# Side-chain swaps in a minibinder against a PPM-type phosphatase

The starting design is a 63-residue helical minibinder, modelled with its second and third helices against a PPM-type phosphatase domain-containing protein from Streptomycetaceae. All structures and outcomes described here are computed predictions that have not been checked by experiment.

Target sequence: MGIDLQLHDSRPHWPSRRSTRRPTLVRESHKHGEALAQLIAKLPSNTSGKLWMVDPYNDTVFNEQEAEAALREIPDLLDRCTDDSQAEAVRDLTAFLEDCATTPGSYLVFVGD

Starting binder sequence: MMSEEERLVEEVIRLMEADEAEPLDIMMARADAWRAISSPELKRRLDDASNEYRRRLAARRAA

Co-folded model of the target and the binder:
């Protein structure tokens, strides 16, 4: 169970749920999904932060401005890490957020279960 | 009189409250509106509605 990351260079389009083709997809990460889901689940439920908005059981999408806002939350997320696996997951997320934040028109998709 | 930014926010909130579209489509509309508005108050209102929508999705999953 986890959260996968997908960077899209334009508005995401899924022509069919059975299709594996993602024509807008530029970069994808599956390696850290469980560690990321653990960290997101620990966020306070009464927060209005961007990262809390991520649903581990559904898809969540950030545009480049929202990715920039989420980067401000990264130090707090790092403080919540309890092992190296979680820290690696945060570094991976940070790279995707930075790529999205610096690419106008891009979207970062959090793919949940 | 309602501003253009207020109309954008209210339309997205209406989609979330109706909850008849696919969640990803609603989240895309939310992201587009968040980009289009400049008011910090309207951005906060949209974020608050989005977090409530996320809570509703979680509650439905438990049912």
């Amino acid at each position: 169970m986890g959260i996968d990351l997908q960077l899209h260079d334009s508005r995401p389009h899924w022509p069919s749920r059975r299709s594996t083709r993602r024509p807008t997809l530029v970069r994808e990460s599956h390696k850290h999904g469980e560690a990321l889901a653990q960290l997101i689940a620990k966020l306070p439920s009464n927060t209005s932060g961007k990262l809390w908005m991520v649903d581990p059981y559904n898809d969540t999408v950030f545009n480049e401005q929202e990715a920039e806002a989420a980067l401000r939350e990264i130090p707090d997320l790092l403080d919540r890490c309890t092992d190296d696996s979680q820290a690696e997951a945060v570094r991976d997320l940070t790279a995707f957020l930075e790529d999205c934040a610096t690419t106008p028109g891009s979207y970062l998709v959090f793919v949940g279960d | 009189m309602m501003s253009e930014e207020e109309r954008l926010v209210e339309e997205v909130i209406r989609l979330m409250e109706a909850d008849e579209a696919e969640p990803l489509d609603i989240m895309m509309a939310r992201a587009d509106a968040w980009r289009a508005i400049s008011s910090p108050e309207l951005k906060r209102r949209l974020d608050d509605a989005s977090n409530e929508y996320r809570r509703r999705l979680a509650a439905r999953r438990a049912a």

On binder helix 2, M28 rests against target R11, P12, V61 and Y107, while R30, D32 and R35 form salt bridges with target E66, R11 and E64, respectively. On helix 3, D47 pairs with target K50, and the following turns run along target W52, M53, D55 and Y57. Each design applies one or more binder swaps to the baseline, meaning the best design so far.

## Helix 2 and the flanking loop contacts

With D32Q, the binder is predicted to hold the target less firmly. The aspartate forms a salt bridge with target R11 and a hydrogen bond with target Y107, whereas the glutamine variant cannot be placed reliably. Glutamine is longer and neutral, so losing the charge pair is a plausible cause. D32 is retained.

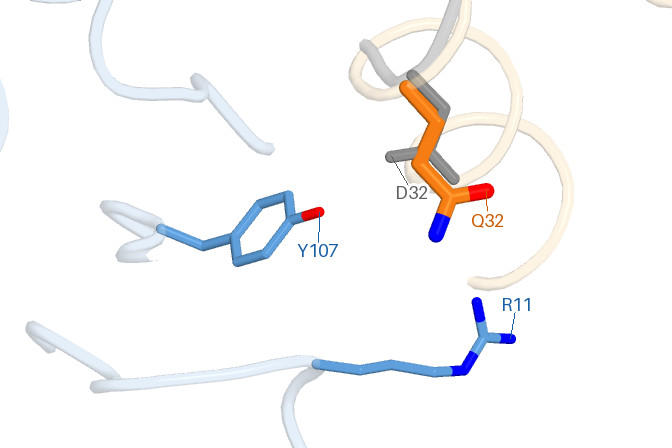
Binder swap D32Q beside target R11 and Y107, with the old side chain in gray, the new one in orange and target residues in blue. Only one of the repeated predictions is pictured each time, with dashes for its possible hydrogen bonds; the description keeps to bonds found in a majority of the models.

For the R61H variant, the computed binding result is near parity with the baseline. Histidine gives up arginine's salt bridge to target D55 and its hydrogen bond to the backbone of target Y57, but still lies against that tyrosine. These polar links therefore seem to contribute little. The swap is not adopted.

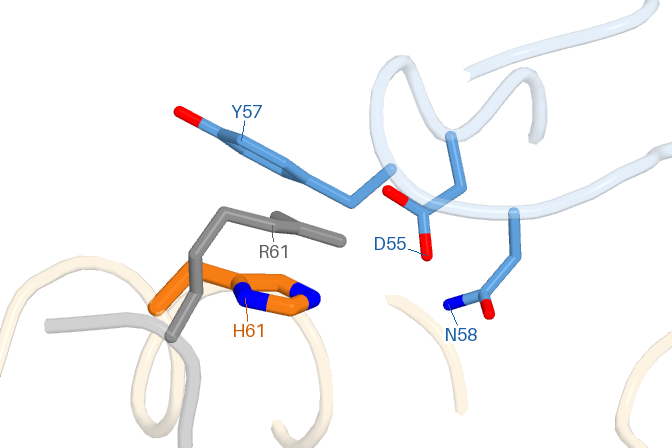
R61H near target D55, Y57 and N58, with the old binder laid onto the new pose.

With L24G, the design likely ranks alongside the baseline as a binder. Leucine leans on target W14, while glycine only grazes target W14 and D59, and binder M27 picks up a contact with target T60. The leucine's packing appears dispensable or compensated, and the baseline is unchanged.

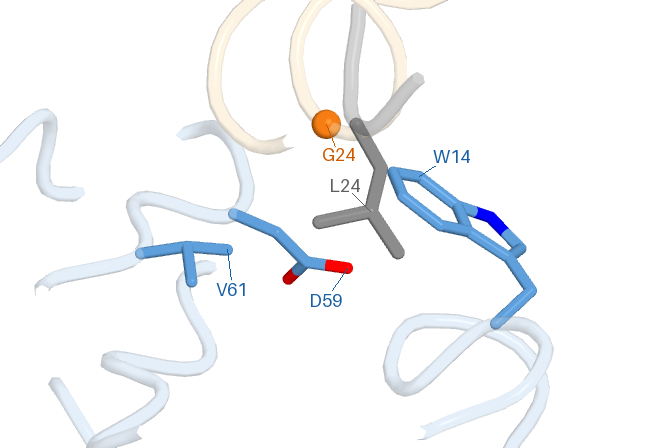
L24G near target W14, D59 and V61.

The predicted binding outcome for A31Y is a large loss against the baseline. Alanine sits close enough for its backbone to hydrogen-bond with target N63, and the tyrosine variant has no dependable bound arrangement. There is probably no room for a large ring at such a close approach, and A31 stays.

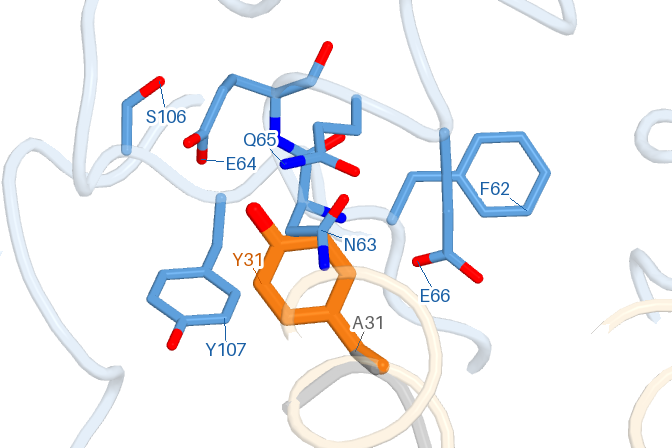
A31Y laid onto the earlier design's pose, among target F62 to E66, S106 and Y107.

## Helix 3 opposite target K50 and M53

The modelled grip of the S50T variant on the target tightens. Serine touches target M53, yet threonine has no lasting target contact, so local contacts do not explain the gain. Elsewhere, binder A31 and D32 settle against target Y107, and binder R35 gains a backbone hydrogen bond with target Q65. Binder P23, R30 and W34 lose their packing against target N58, M53 and Q65, respectively. The extra methyl group may shift how the helices are seated. S50T enters the baseline.

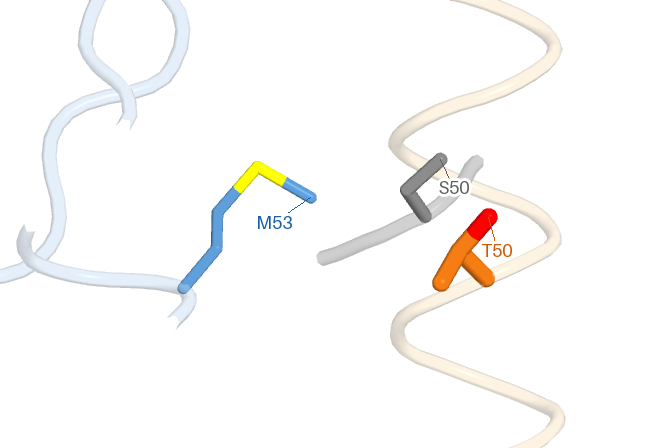
S50T beside target M53.

Compared with this baseline, D47V produces much looser predicted binding. The aspartate forms a salt bridge with target K50 and lies against target M53, and with valine the model finds no convincing placement. The charge pair seems to outweigh any repulsion from nearby target E66. The swap is discarded.

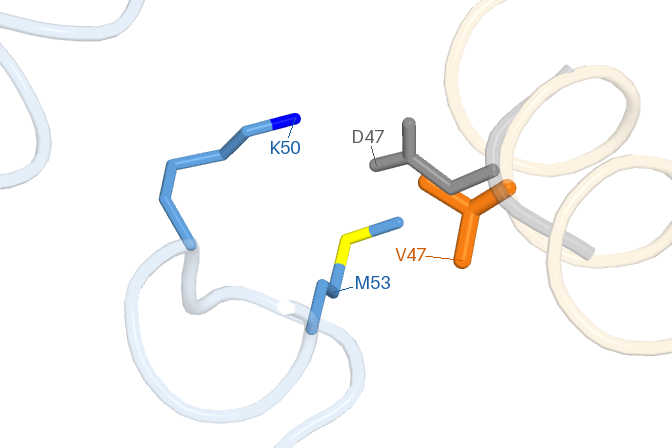
D47V laid onto the earlier design's pose, near target K50 and M53.

## The surface around target Y107

With M28W and R35Q together, the binder is expected to hold the target less firmly. Tryptophan keeps methionine's partners and also reaches target W14. Glutamine, however, only brushes target N63, E64 and Q65, where arginine has a salt bridge to target E64 and hydrogen bonds with target Q65, S106 and Y107. Binder D32 also loses its hydrogen bond to target Y107, although helix 3 gains some contacts. Loss of the arginine network is a likely cause, but the swaps are not separated, and neither is kept.

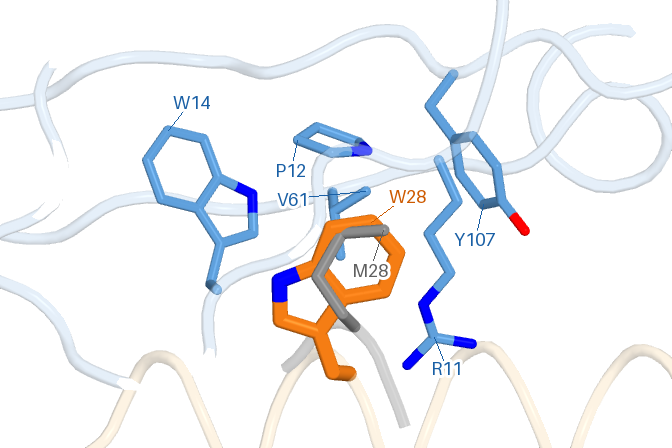
M28W among target R11, P12, W14, V61 and Y107.

For M28W paired with R35T, the computed binding result is a loss relative to the baseline. No reliable pose emerges, so the new contacts cannot be read. Threonine is short and uncharged and could not reproduce the salt bridge to target E64, though tryptophan may share the blame. The baseline keeps M28 and R35.

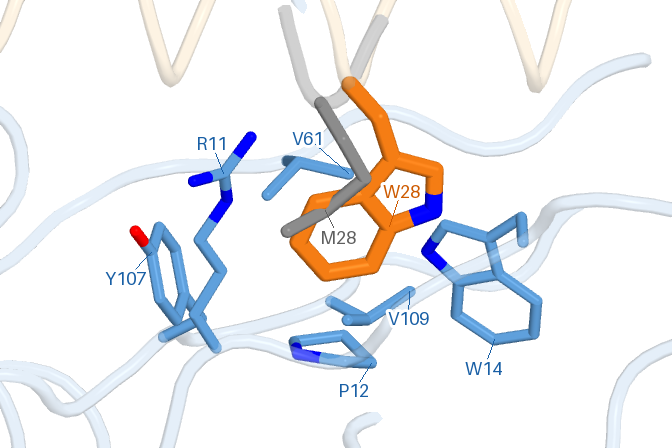
M28W among target R11, P12, W14, V61, Y107 and V109.

With R35F alone, the design likely ranks far below the baseline as a binder. Its position on the target becomes uncertain. Phenylalanine offers bulk but neither charge nor side-chain hydrogen bonds, which suggests that the region around target E64, S106 and Y107 depends on arginine's polar chemistry. R35 remains.

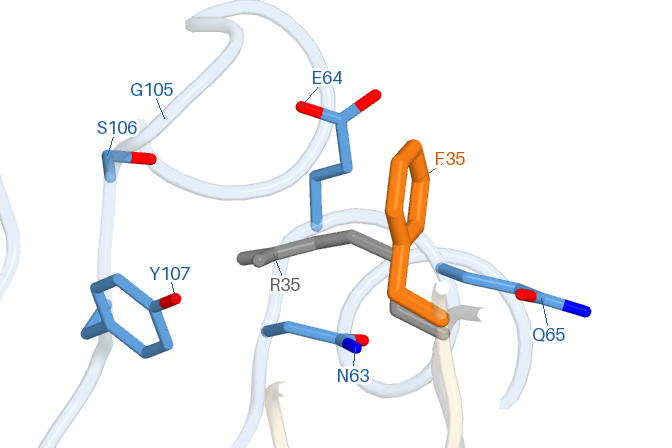
R35F near target N63 to Q65 and G105 to Y107.

## Aromatic and charged patches along both helices

The predicted binding outcome for L24T with N51L is a gain over the baseline. Threonine preserves the packing against target W14 and adds both packing and a hydrogen bond with target D59. Leucine nestles against target W52 and M53, a largely nonpolar patch that asparagine hardly reaches. Binder M27 also meets target V61. Either swap could account for the improvement, and both are carried forward.

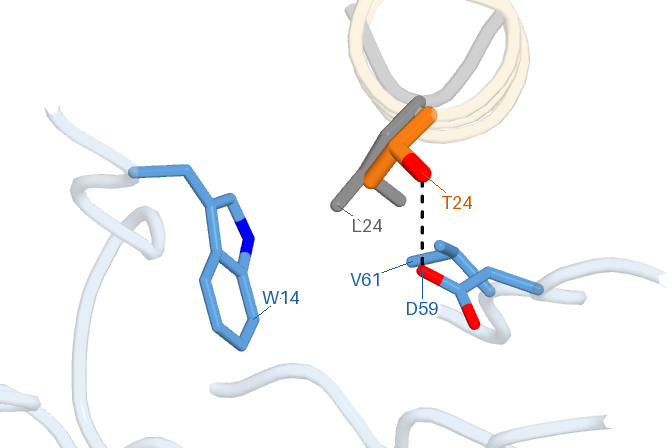
L24T near target W14, D59 and V61.

The modelled grip of the variant carrying A31K and R35N loosens sharply. In the baseline, A31 fits against target V61 and Y107 beside the arginine's polar network, whereas the variant lacks a trustworthy pose. Lysine may crowd the site, and asparagine is probably too short to replace arginine, besides being neutral. Their separate effects are unknown, and both are dropped.

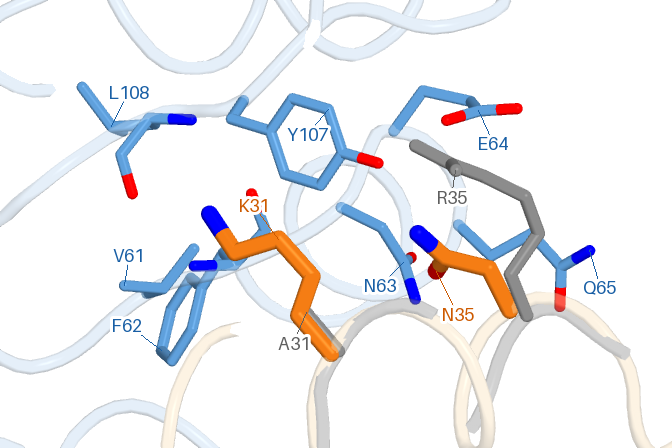
A31K and R35N laid onto the earlier design's pose, near target V61 to Q65, Y107 and L108.

D47N produces much looser predicted binding than the baseline. Asparagine nearly preserves the shape of aspartate but cannot form its salt bridge with target K50, and the complex is no longer well defined. Together with the valine result, this points to the negative charge as the important feature. D47 is retained.

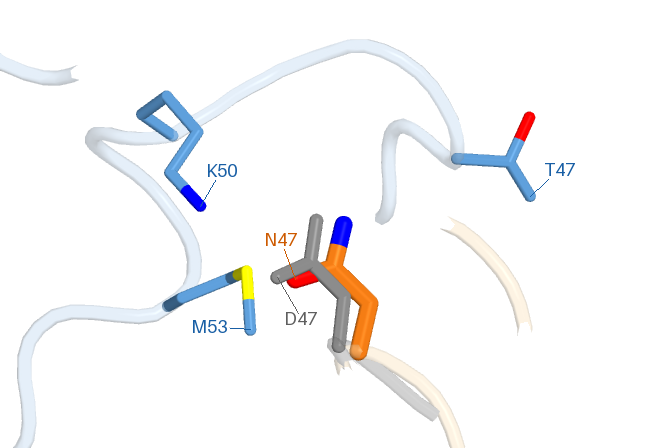
D47N laid onto the earlier design's pose, near target T47, K50 and M53.

With M28E and L51I, the binder is predicted to hold the target far less firmly. The model does not settle on a bound arrangement. Glutamate would put a charge against target P12, V61 and Y107, a cost that nearby target R11 may not repay, while isoleucine branches closer to the backbone than leucine and may fit target W52 and M53 less well. Neither swap is isolated, and neither is adopted.

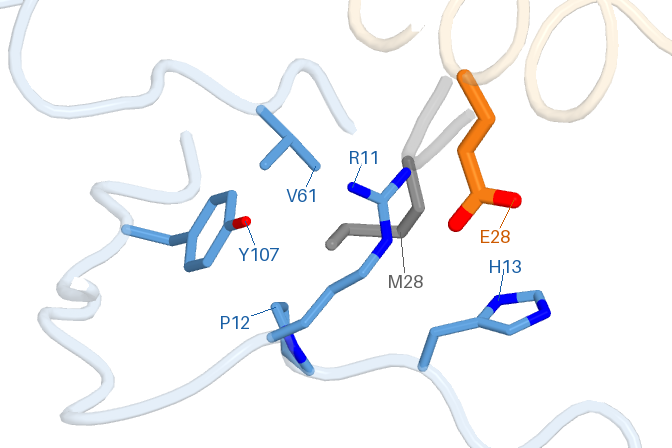
M28E among target R11, P12, H13, V61 and Y107.

For R30F with R61W, the computed binding result is a large loss relative to the baseline, and the variant cannot be positioned with confidence. Binder R30 forms a salt bridge with target E66 and a hydrogen bond to the backbone of target V61, neither of which a phenyl ring can supply. Binder R61 only rests on target Y57 in this baseline. Position 30 is thus the likelier cause, although tryptophan's bulk may contribute. Both arginines stay.

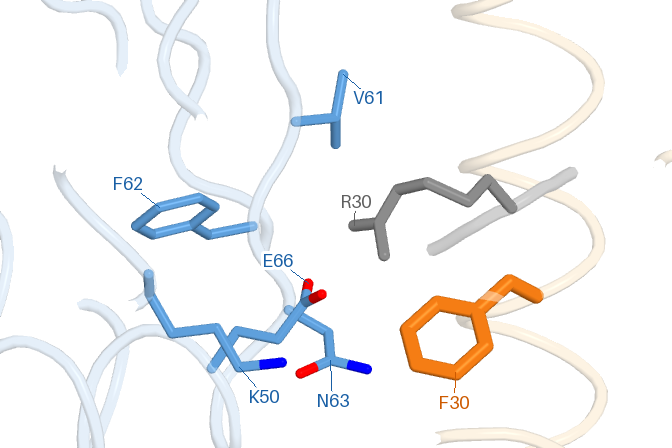
R30F near target K50, V61, F62, N63 and E66.

## The site between target R11 and Y107

With M28F, the design likely ranks above the baseline as a binder. Phenylalanine keeps methionine's contacts with target R11, P12, V61 and Y107 and extends to target W14 and V109. A flat, rigid ring appears to fill this mostly hydrophobic site more completely. M28F joins the baseline.

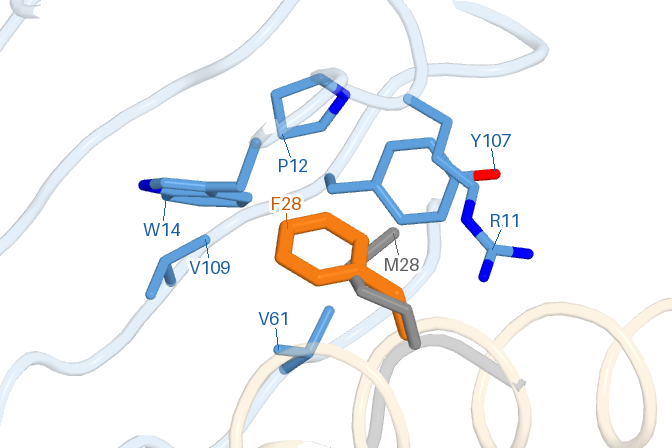
M28F among target R11, P12, W14, V61, Y107 and V109.

The predicted binding outcome for D32S, set against this baseline, is a loss. Serine forfeits the salt bridge to target R11 and the hydrogen bond to target Y107, which it now only skims. Binder F28 also loses contact with target R11 and P12 while meeting target H8, so the aspartate may help hold that loop against the ring. D32 is kept.

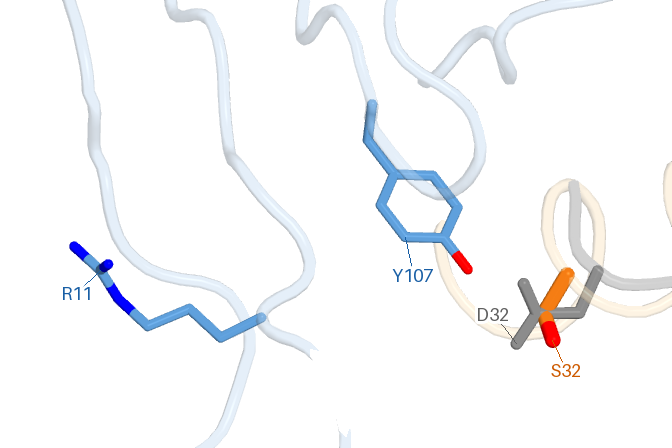
D32S beside target R11 and Y107.

## The interface as a whole

The best design carries L24T, M28F, S50T and N51L. It is predicted to bind far better than the starting design, and its interface is modelled with confidence.

Final binder sequence: MMSEEERLVEEVIRLMEADEAEPTDIMFARADAWRAISSPELKRRLDDATLEYRRRLAARRAA

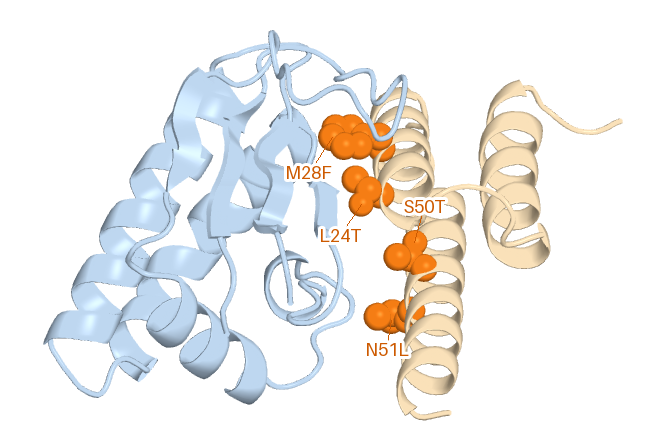
The final complex, with the target in pale blue, the binder in pale orange and the side chains that differ from the start as orange spheres.

The predictions favor a binder that combines hydrophobic packing with matched charges. Aspartates at binder positions 32 and 47 pair with target R11 and K50, and arginine at 35 engages target E64 and its neighbors. Arginine at 30, facing target E66, also seems worth keeping, though the evidence comes from a double swap. Binder position 28 favors phenylalanine, and position 31 appears to need a small residue such as alanine. Threonine at 24 and leucine at 51 are favored as a pair, and threonine at 50 seems to help indirectly.

The predictions argue against neutralizing the charges at binder positions 32, 35 and 47, adding bulk at 31 and, less certainly, placing an acid at 28. They are more tolerant at the flanks, where glycine at 24 or histidine at 61 makes little difference.